# A nanobody against a Nitrosomonas response regulator

The surface covered by this nanobody combined helices with acidic loops, setting charged side chains beside small nonpolar patches. It belonged to a Nitrosomonas DNA-binding response regulator, partner of CusS in a two-component system. All structures and binding effects described here came from computation, not measurement.

Target sequence: MNILIIEDNQDIASSIYDYLKTFGYTIDAARDGTTGLRLAVTNNYDAIILDLSLPDMDGVDLCRTLRQEAQKVMPVLMLTVRNSLENKLEGFNAGADDYLTKPFALQELAARVKALTKPL

Starting nanobody: QVKLQESGGGLVQPGESLTLSCAVSVRLSRIRAMGWYRQAPGKQREMVASISRHGRLHYLDSVKGRFTVSRDNTKNTVKLQMNSLKPEDTAIYYCNALILTDSGLGDYWGQGTQVTVSS

A model of the two together, with the target as the first chain:
């Protein structure tokens, strides 16, 4: 299973990478929205872990572009410090499948990724 | 057909400057994301500088403060100003853009231009 992490904070990205590798995932990482969007458009990931606070673009806009203009349907788990109902609705309206607020437990992140990538 | 063409590479001494240009064959308003990438021998390609459709910028930490990306909508060009060049900046530099066409959102690369900073 192939996972894309789009996260500019290197400590957070490395923690997620190291933890998910123990479950046998193949993992690519991008540290900016431009690179993350390019990888998501050009590959077929089984899930994307998307931080909304990216240096060069809004993660919600990245997801919307991926859904509407690139017509990609792979699951998206959004990571964010924002936890208001308005922010969560904005993410789901852009095409997110799940939402995880920071700070988070790596065990919870892995459980949500597993749920999103379950075979039908 | 969408085309990206890099120019401006060359051989320089440490501390010198270069300006790379990327000519884009479509209006820049069709670009959803754009960046400069580089690949040194034996290494993976890495993002150097990016600019979103809304003009937000990001730089690789090791080039921040030395490199500046800009675009000129009237000339359909994107530039990378590289100051205070170091031997570790030696690489092939690629222009990349995600461009919306009638076929949807596509990924486009230039051919690359060599930048060599002597040791």
């Amino acid at each position: 299973m192939n996972i894309l992490i789009i996260e500019d904070n290197q400590d957070i990205a490395s923690s997620i990478y190291d933890y998910l590798k123990t479950f046998g995932y193949t993992i690519d990482a991008a540290r900016d929205g431009t690179t993350g969007l390019r990888l998501a458009v050009t590959n077929n990931y089984d899930a994307i872990i998307l931080d909304l606070s990216l240096p060069d673009m809004d993660g919600v806009d990245l997801c919307r572009t991926l859904r509407q203009e690139a017509q990609k349907v792979m699951p998206v788990l959004m990571l964010t410090v924002r936890n208001s109902l308005e922010n969560k609705l904005e993410g789901f309206n852009a095409g997110a499948d799940d939402y995880l607020t920071k700070p988070f437990a790596l065990q919870e992140l892995a459980a949500r990724v597993k749920a999103l990538t379950k075979p039908l | 057909q969408v085309k990206l063409q890099e120019s401006g590479g060359g051989l320089v001494q440490p501390g010198e400057s270069l300006t790379l240009s990327c000519a884009v064959s479509v209006r820049l308003s069709r670009i959803r994301a754009m960046g400069w990438y580089r690949q040194a021998p034996g290494k993976q390609r890495e993002m150097v500088a990016s600019i979103s459709r809304h003009g937000r910028l990001h730089y690789l930490d090791s080039v921040k403060g030395r490199f500046t990306v800009s675009r000129d909508n009237t000339k359909n060009t994107v530039k990378l100003q590289m100051n205070s060049l170091k031997p570790e900046d030696t690489a092939i530099y690629y222009c990349n853009a995600l461009i919306l066409t009638d076929s949807g959102l596509g990924d486009y690369w230039g051919q690359g231009t060599q930048v060599t900073v002597s040791s």

Numbering is sequential along each chain, not by antibody convention. In the starting model, the binder's CDR2 lay along the target's Leu54–Met57 loop. CDR3 covered target Leu37, Arg38, Val41 and Thr42 and reached Glu69, which formed a salt bridge with Arg32 of CDR1.

All substitutions were in the binder. Each mutant was made from, and compared with, the baseline, meaning the best design so far.

## Arg56Met/Leu57His/Gly104Tyr/Asp107Gln

With these substitutions, predicted binding suffered badly, and no reliable complex emerged. In CDR2, Arg56 had hydrogen-bonded to the backbone of target Leu54, which methionine's side chain cannot do. That loss may have mattered, but it could not be separated from the other changes.

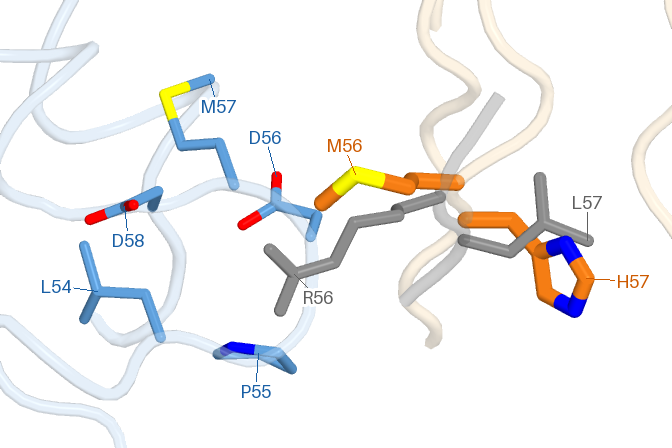
Arg56Met/Leu57His overlaid on the baseline pose near target Leu54–Asp58, with old side chains gray, new ones orange and target residues blue. Each close-up shows one of several predicted models, with close polar atoms joined by dashes; the discussion ignores those that don't recur across predictions.

## Met34Ser/His54Arg/Asp107Tyr

Computed affinity after this combination was greatly reduced, and the pose became uncertain. Binder Met34 and His54 had only grazed the target, whereas Asp107 in CDR3 had rested against target Arg38 and Thr42. Removing an acid beside arginine was one possible cost.

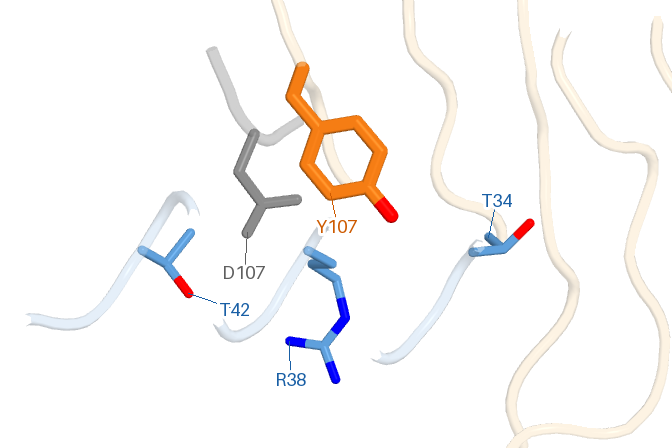
Asp107Tyr overlaid on the baseline pose near target Thr34, Arg38 and Thr42.

## Arg56Lys/Leu98Phe/Leu100Phe

Per the model, this mutant probably impaired recognition severely, leaving no dependable pose. In CDR3, Leu98 had fitted against target Leu37, Arg38 and Val41, and Leu100 against Glu69. Rigid aromatic rings may have crowded these sites, although no substitution was isolated.

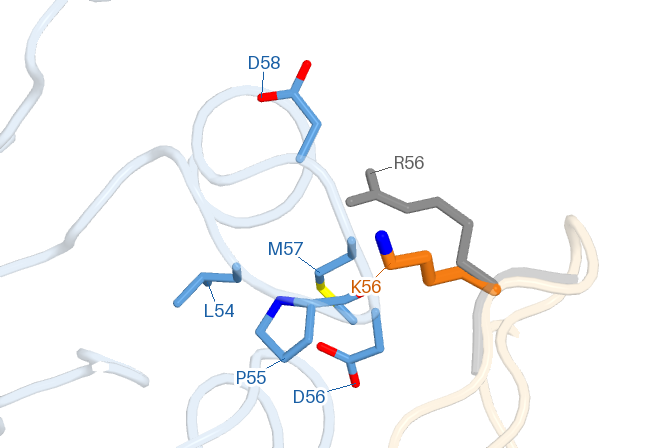
Arg56Lys overlaid on the baseline pose near target Leu54–Asp58.

## Ile51Phe

On substituting phenylalanine here in CDR2, predicted binding improved, and the mutant became the baseline. Ile51 had scarcely reached target Thr34; Phe51 hydrogen-bonded to it through the binder's backbone, while binder His58 lost its packing on target Asp56. The ring may have helped indirectly, by adjusting the main chain.

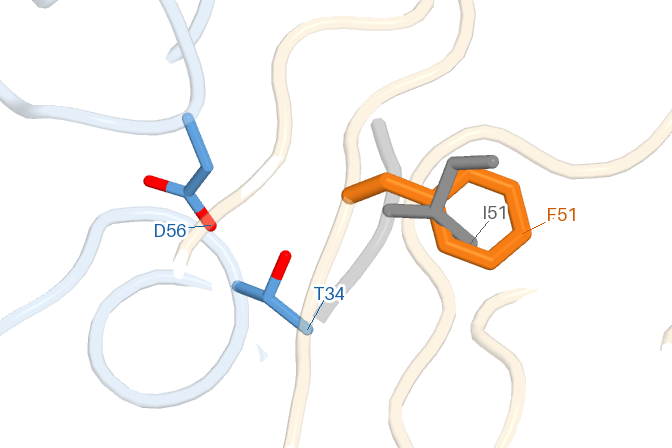
Ile51Phe with target Thr34 and Asp56.

## Arg56Lys

Expected affinity after Arg56Lys was essentially unchanged, so the baseline stood. Lysine kept the hydrogen bond to target Leu54 and the packing on Asp56, exchanging contacts with Met57 for one with Pro55. Either long, positive side chain apparently suited this acidic loop.

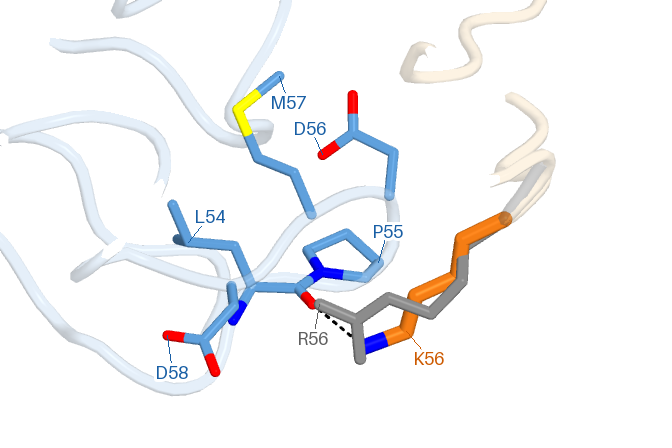
Arg56Lys beside target Leu54–Asp58.

## Ala33Gly/Ser52Arg/Arg56Ser/Leu57Phe

The model suggested that this set greatly weakened recognition, and it could not place the binder reliably. Ala33 had touched target Thr34, while Ser52 and Arg56 had hydrogen-bonded to the backbone of the target's Leu54–Met57 loop. Several supports were thus altered together, obscuring the cause.

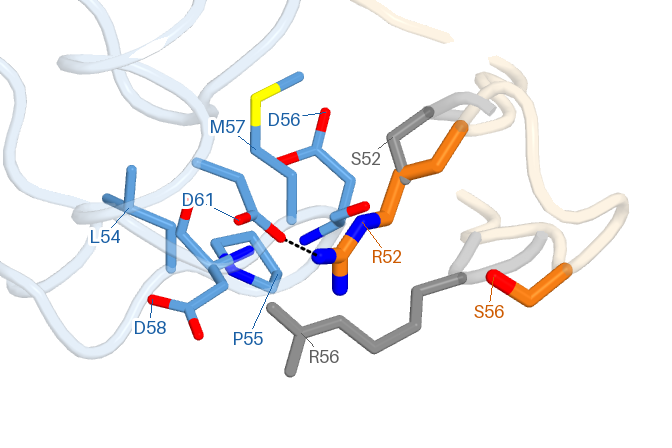
Ser52Arg/Arg56Ser near target Leu54–Asp58 and Asp61.

## Ser52Arg

With Ser52Arg alone, predicted binding suffered heavily and the pose was again unresolved. Serine had bonded to the backbone of target Asp56 and lain against Met57. Arginine's charge would seem to suit the nearby acids, so its bulk was the likelier problem.

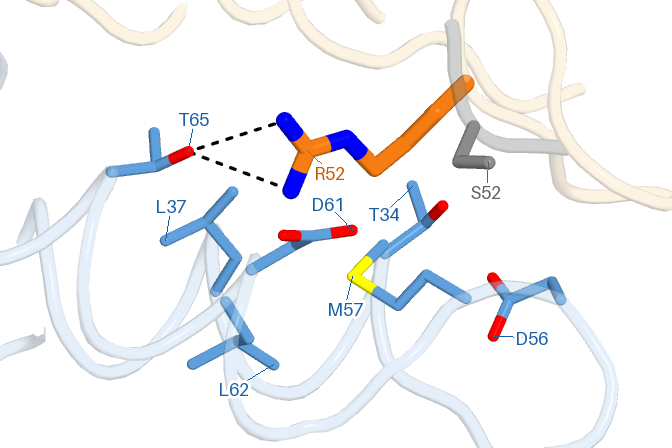
Ser52Arg near target Thr34, Asp56, Met57 and Asp61.

## Arg56Asn/Asn96Trp/Leu98Tyr/Asp107Tyr

Modelled affinity after these substitutions fell steeply, with no credible complex. Binder Asn96, Leu98 and Asp107 had all bordered target Arg38, the first only marginally. Aromatic replacements may have overfilled that region, though shortening binder Arg56 could also have contributed.

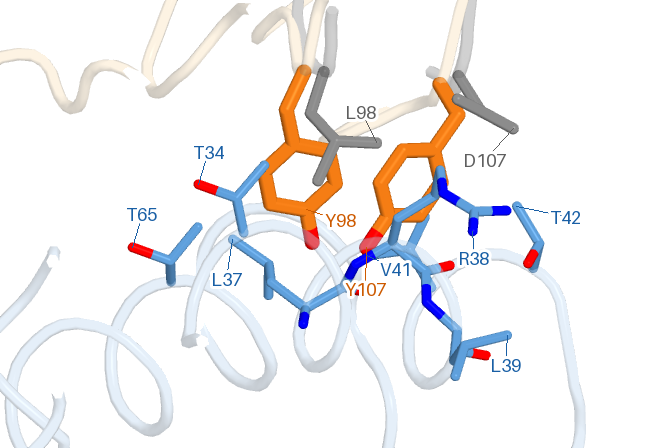
Leu98Tyr/Asp107Tyr overlaid on the baseline pose near target Leu37, Arg38, Val41 and Thr42.

## Ala33Val

According to the model, Ala33Val in CDR1 probably impaired recognition greatly. Valine kept alanine's contact with target Thr34 and added Leu37 and Met57, while binder His58 regained target Asp56. These gains did not explain the decline; a branched side chain may have strained a close fit.

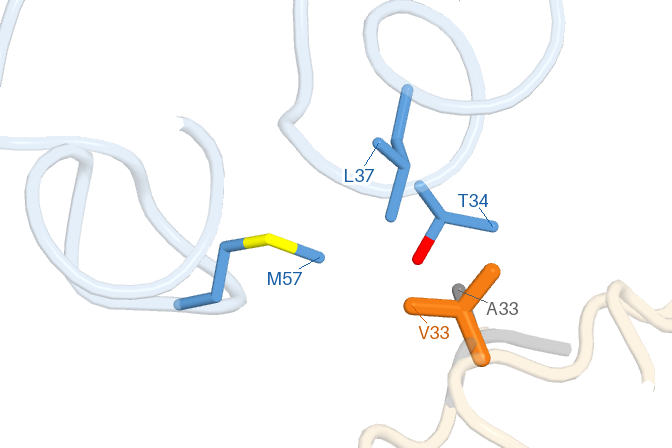
Ala33Val with target Thr34, Leu37 and Met57.

## Arg32Leu/Ser50Asp/Ser52Val/Gly104Lys

For this combination, computed binding deteriorated sharply and no trustworthy pose remained. Leucine could not reproduce Arg32's salt bridge to target Glu69. Aspartate also placed a negative charge where Ser50 had hydrogen-bonded to target Asp56. Both were plausible liabilities, but neither was tested alone.

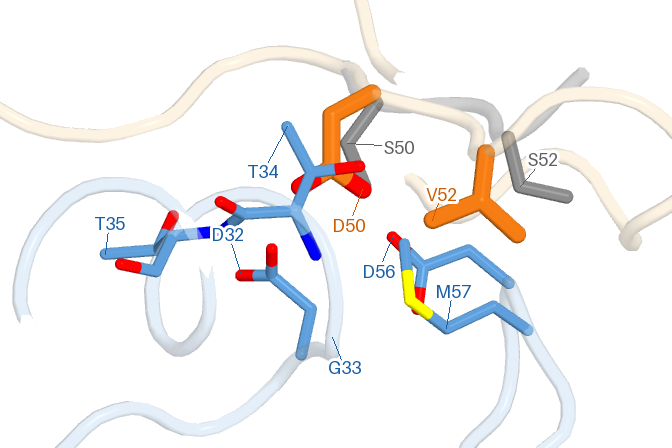
Ser50Asp/Ser52Val overlaid on the baseline pose near target Asp32, Thr34, Asp56 and Met57.

## Phe51Ile/Arg56Lys/His58Gly/Thr101Ile

Predicted affinity after these substitutions improved, and all were carried into the baseline. Restoring Ile51 gave up the hydrogen bond to target Thr34, while Lys56 retained the bond to Leu54. Gly58 largely lost histidine's packing on target Pro55, and CDR3 position 101 made no lasting contact before or after.

Elsewhere, the binder's framework Asp61 gained a salt bridge with target Arg31. Removing the histidine may have allowed this approach, but no single substitution could be credited.

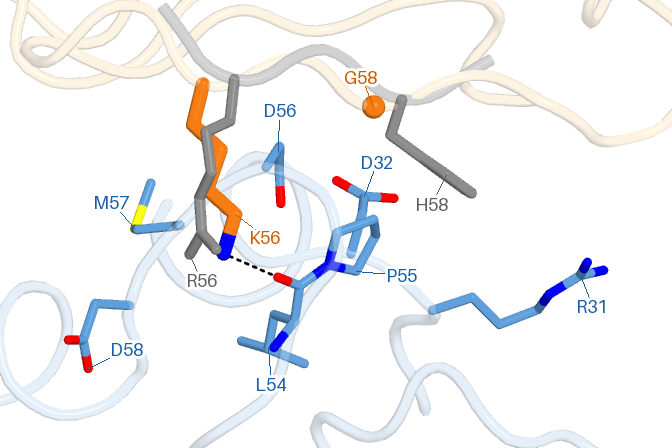
Arg56Lys/His58Gly near target Arg31, Asp32 and Leu54–Asp58.

## Ser52Gly/Lys56Arg/Leu57Thr

Per the model, this mutant probably enhanced recognition, and it became the baseline. Gly52 gave up serine's hydrogen bond to target Asp56 and its packing on Met57, while the restored Arg56 reached Met57. Thr57, like leucine, only brushed the target loop, and binder Leu98 lost target Val41. The contacts did not clearly explain the gain, though a smaller residue 52 may have let CDR2 settle more comfortably.

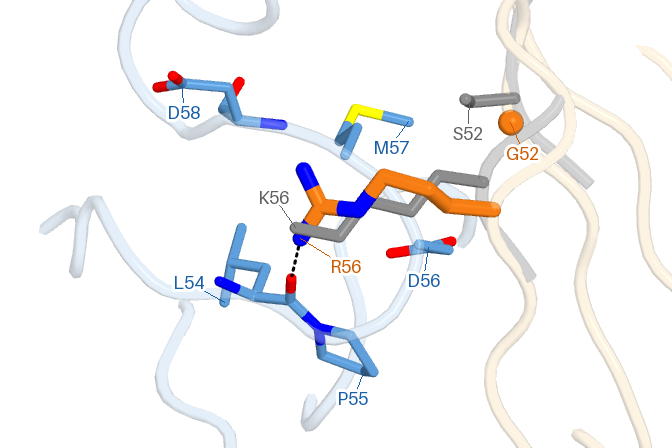
Lys56Arg/Ser52Gly beside target Leu54–Asp58.

## Gly52Tyr

With Gly52Tyr, expected binding suffered greatly. Tyrosine packed against target Met57 and Asp61, and new interactions appeared elsewhere, including a salt bridge from binder Arg53 to target Glu69. However, binder Arg32 lost its packing on target Thr65, as did binder Tyr37 on target Arg38. As with arginine here, bulk seemed unwelcome, perhaps because it shifted the binder.

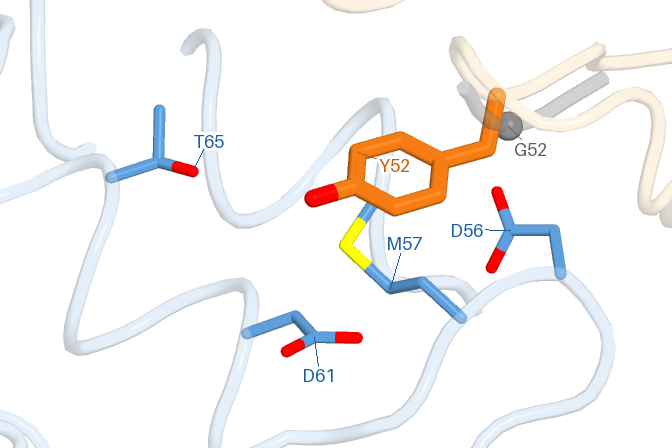
Gly52Tyr with target Asp56, Met57, Asp61 and Thr65.

## Arg56Lys

Computed affinity after Arg56Lys on this baseline was about the same, and arginine was retained. Lysine packed on target Pro55 and Asp56 but lost Met57 and the hydrogen bond to Leu54. That bond therefore seemed dispensable, and the preceding improvement more likely came from Ser52Gly, Leu57Thr or both.

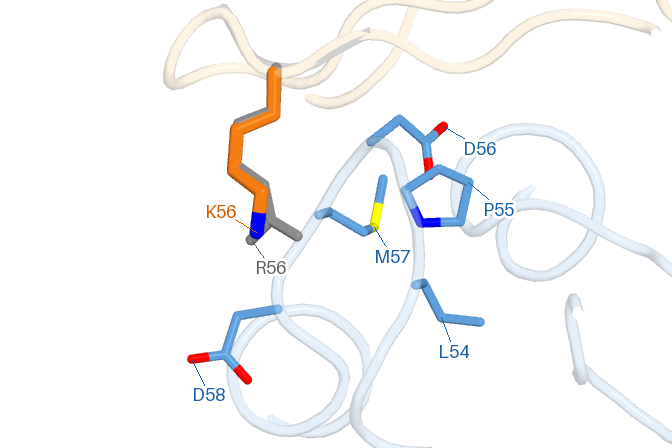
Arg56Lys beside target Leu54–Asp58.

## Gly104Thr

The model indicated that Gly104Thr probably damaged recognition severely, with no settled pose. This CDR3 glycine had hardly contacted target Glu69, but its neighbour Leu105 bonded to that residue's backbone. Glycine may have permitted a loop conformation difficult for other residues, consistent with the earlier mutants containing Tyr104 or Lys104.

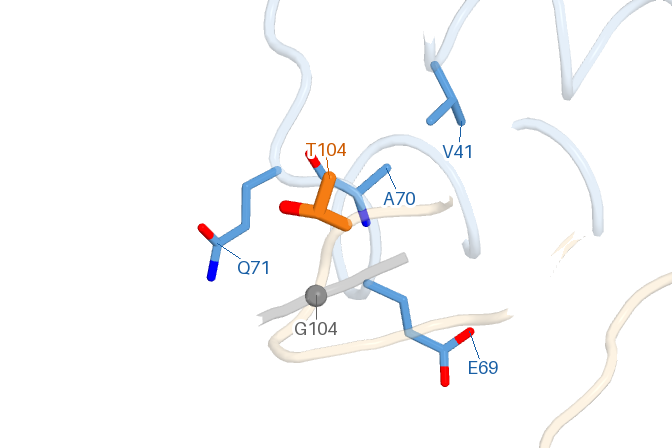
Gly104Thr overlaid on the baseline pose near target Val41, Glu69, Ala70 and Gln71.

## Leu100His

On exchanging Leu100 for histidine, predicted binding worsened greatly and the binder's position became doubtful. Leucine had packed against target Glu69, whose side chain offers nonpolar carbons as well as a charge. A flat, polar ring may have matched that surface poorly.

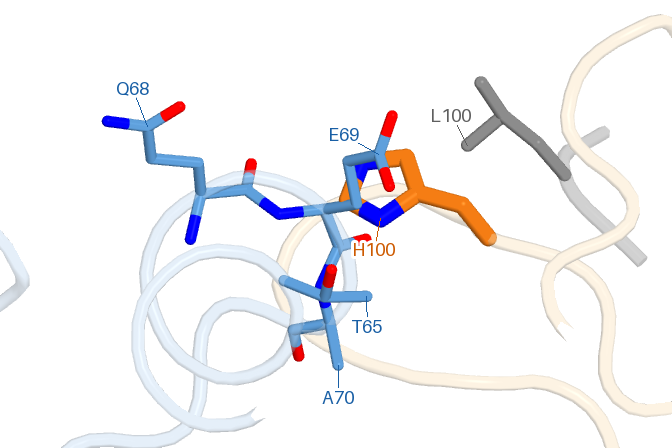
Leu100His overlaid on the baseline pose near target Thr65 and Gln68–Ala70.

## Ala33Pro/Arg56Leu/Thr57Ser/Leu100Val

Modelled affinity after this set was much reduced, and no convincing complex formed. Proline constrained the binder's backbone beside target Thr34, leucine removed the positive charge near target Asp56, and valine shortened the reach toward target Glu69. Any of these could have contributed.

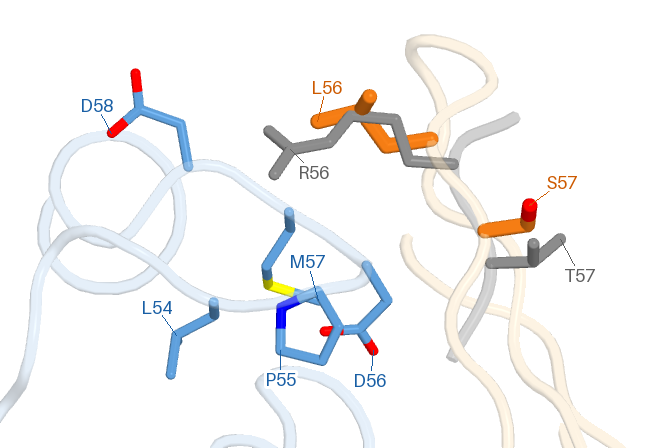
Arg56Leu/Thr57Ser beside target Leu54–Asp58.

## Met34Tyr/Gly35Asp/Asn96Thr/Leu105Pro

Per the model, these substitutions probably impaired recognition greatly, leaving the pose undetermined. Leu105 had packed on target Ala70 and shared a backbone hydrogen bond with Glu69; proline lacks the amide hydrogen such bonds can require. The other positions had made little contact, but changing them might have disturbed the nanobody's fold.

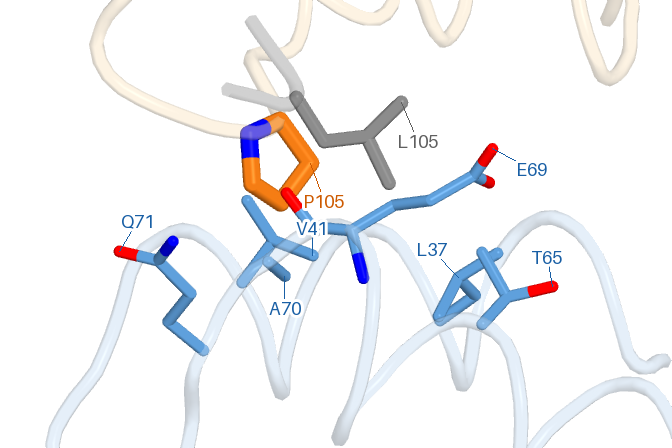
Leu105Pro overlaid on the baseline pose near target Val41, Thr65, Glu69 and Ala70.

## The resulting design

The best design carried Ser52Gly/Leu57Thr/His58Gly/Thr101Ile relative to the start. It was predicted to bind far better, with a confidently modelled interface.

Final nanobody: QVKLQESGGGLVQPGESLTLSCAVSVRLSRIRAMGWYRQAPGKQREMVASIGRHGRTGYLDSVKGRFTVSRDNTKNTVKLQMNSLKPEDTAIYYCNALILIDSGLGDYWGQGTQVTVSS

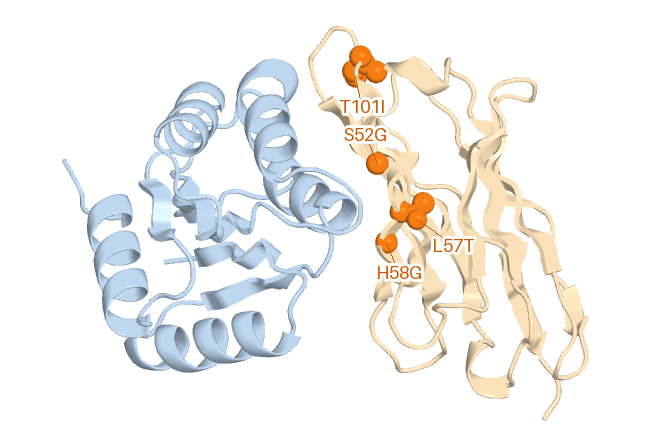
The whole complex, with the target pale blue, the binder pale orange and side chains differing from the start as orange spheres.

## What the predictions favored

Around target Glu69, the predictions favored a positive binder Arg32 and aliphatic Leu100 and Leu105. Target Arg38 was enclosed by binder Tyr37, Leu98, Asp107 and Trp109. Binder Ala33 and Ser50 met target Thr34, with Ser50 also bonding to Asp56, while binder Met47 and Asp61 engaged target Asp32 and Arg31, respectively. Many of these residues were never varied alone, so their importance was inferred from the structure.

Single substitutions gave firmer guidance. The predictions favored arginine or lysine at binder position 56, leucine at 100, and small residues at 33, 52 and 104. Gly58, Thr57 and Ile101 were supported only in combination. The changes to avoid were added bulk at 33 or 52, a polar ring at 100 and replacement of Gly104, since even mutants that gained contacts could lose much of their predicted affinity.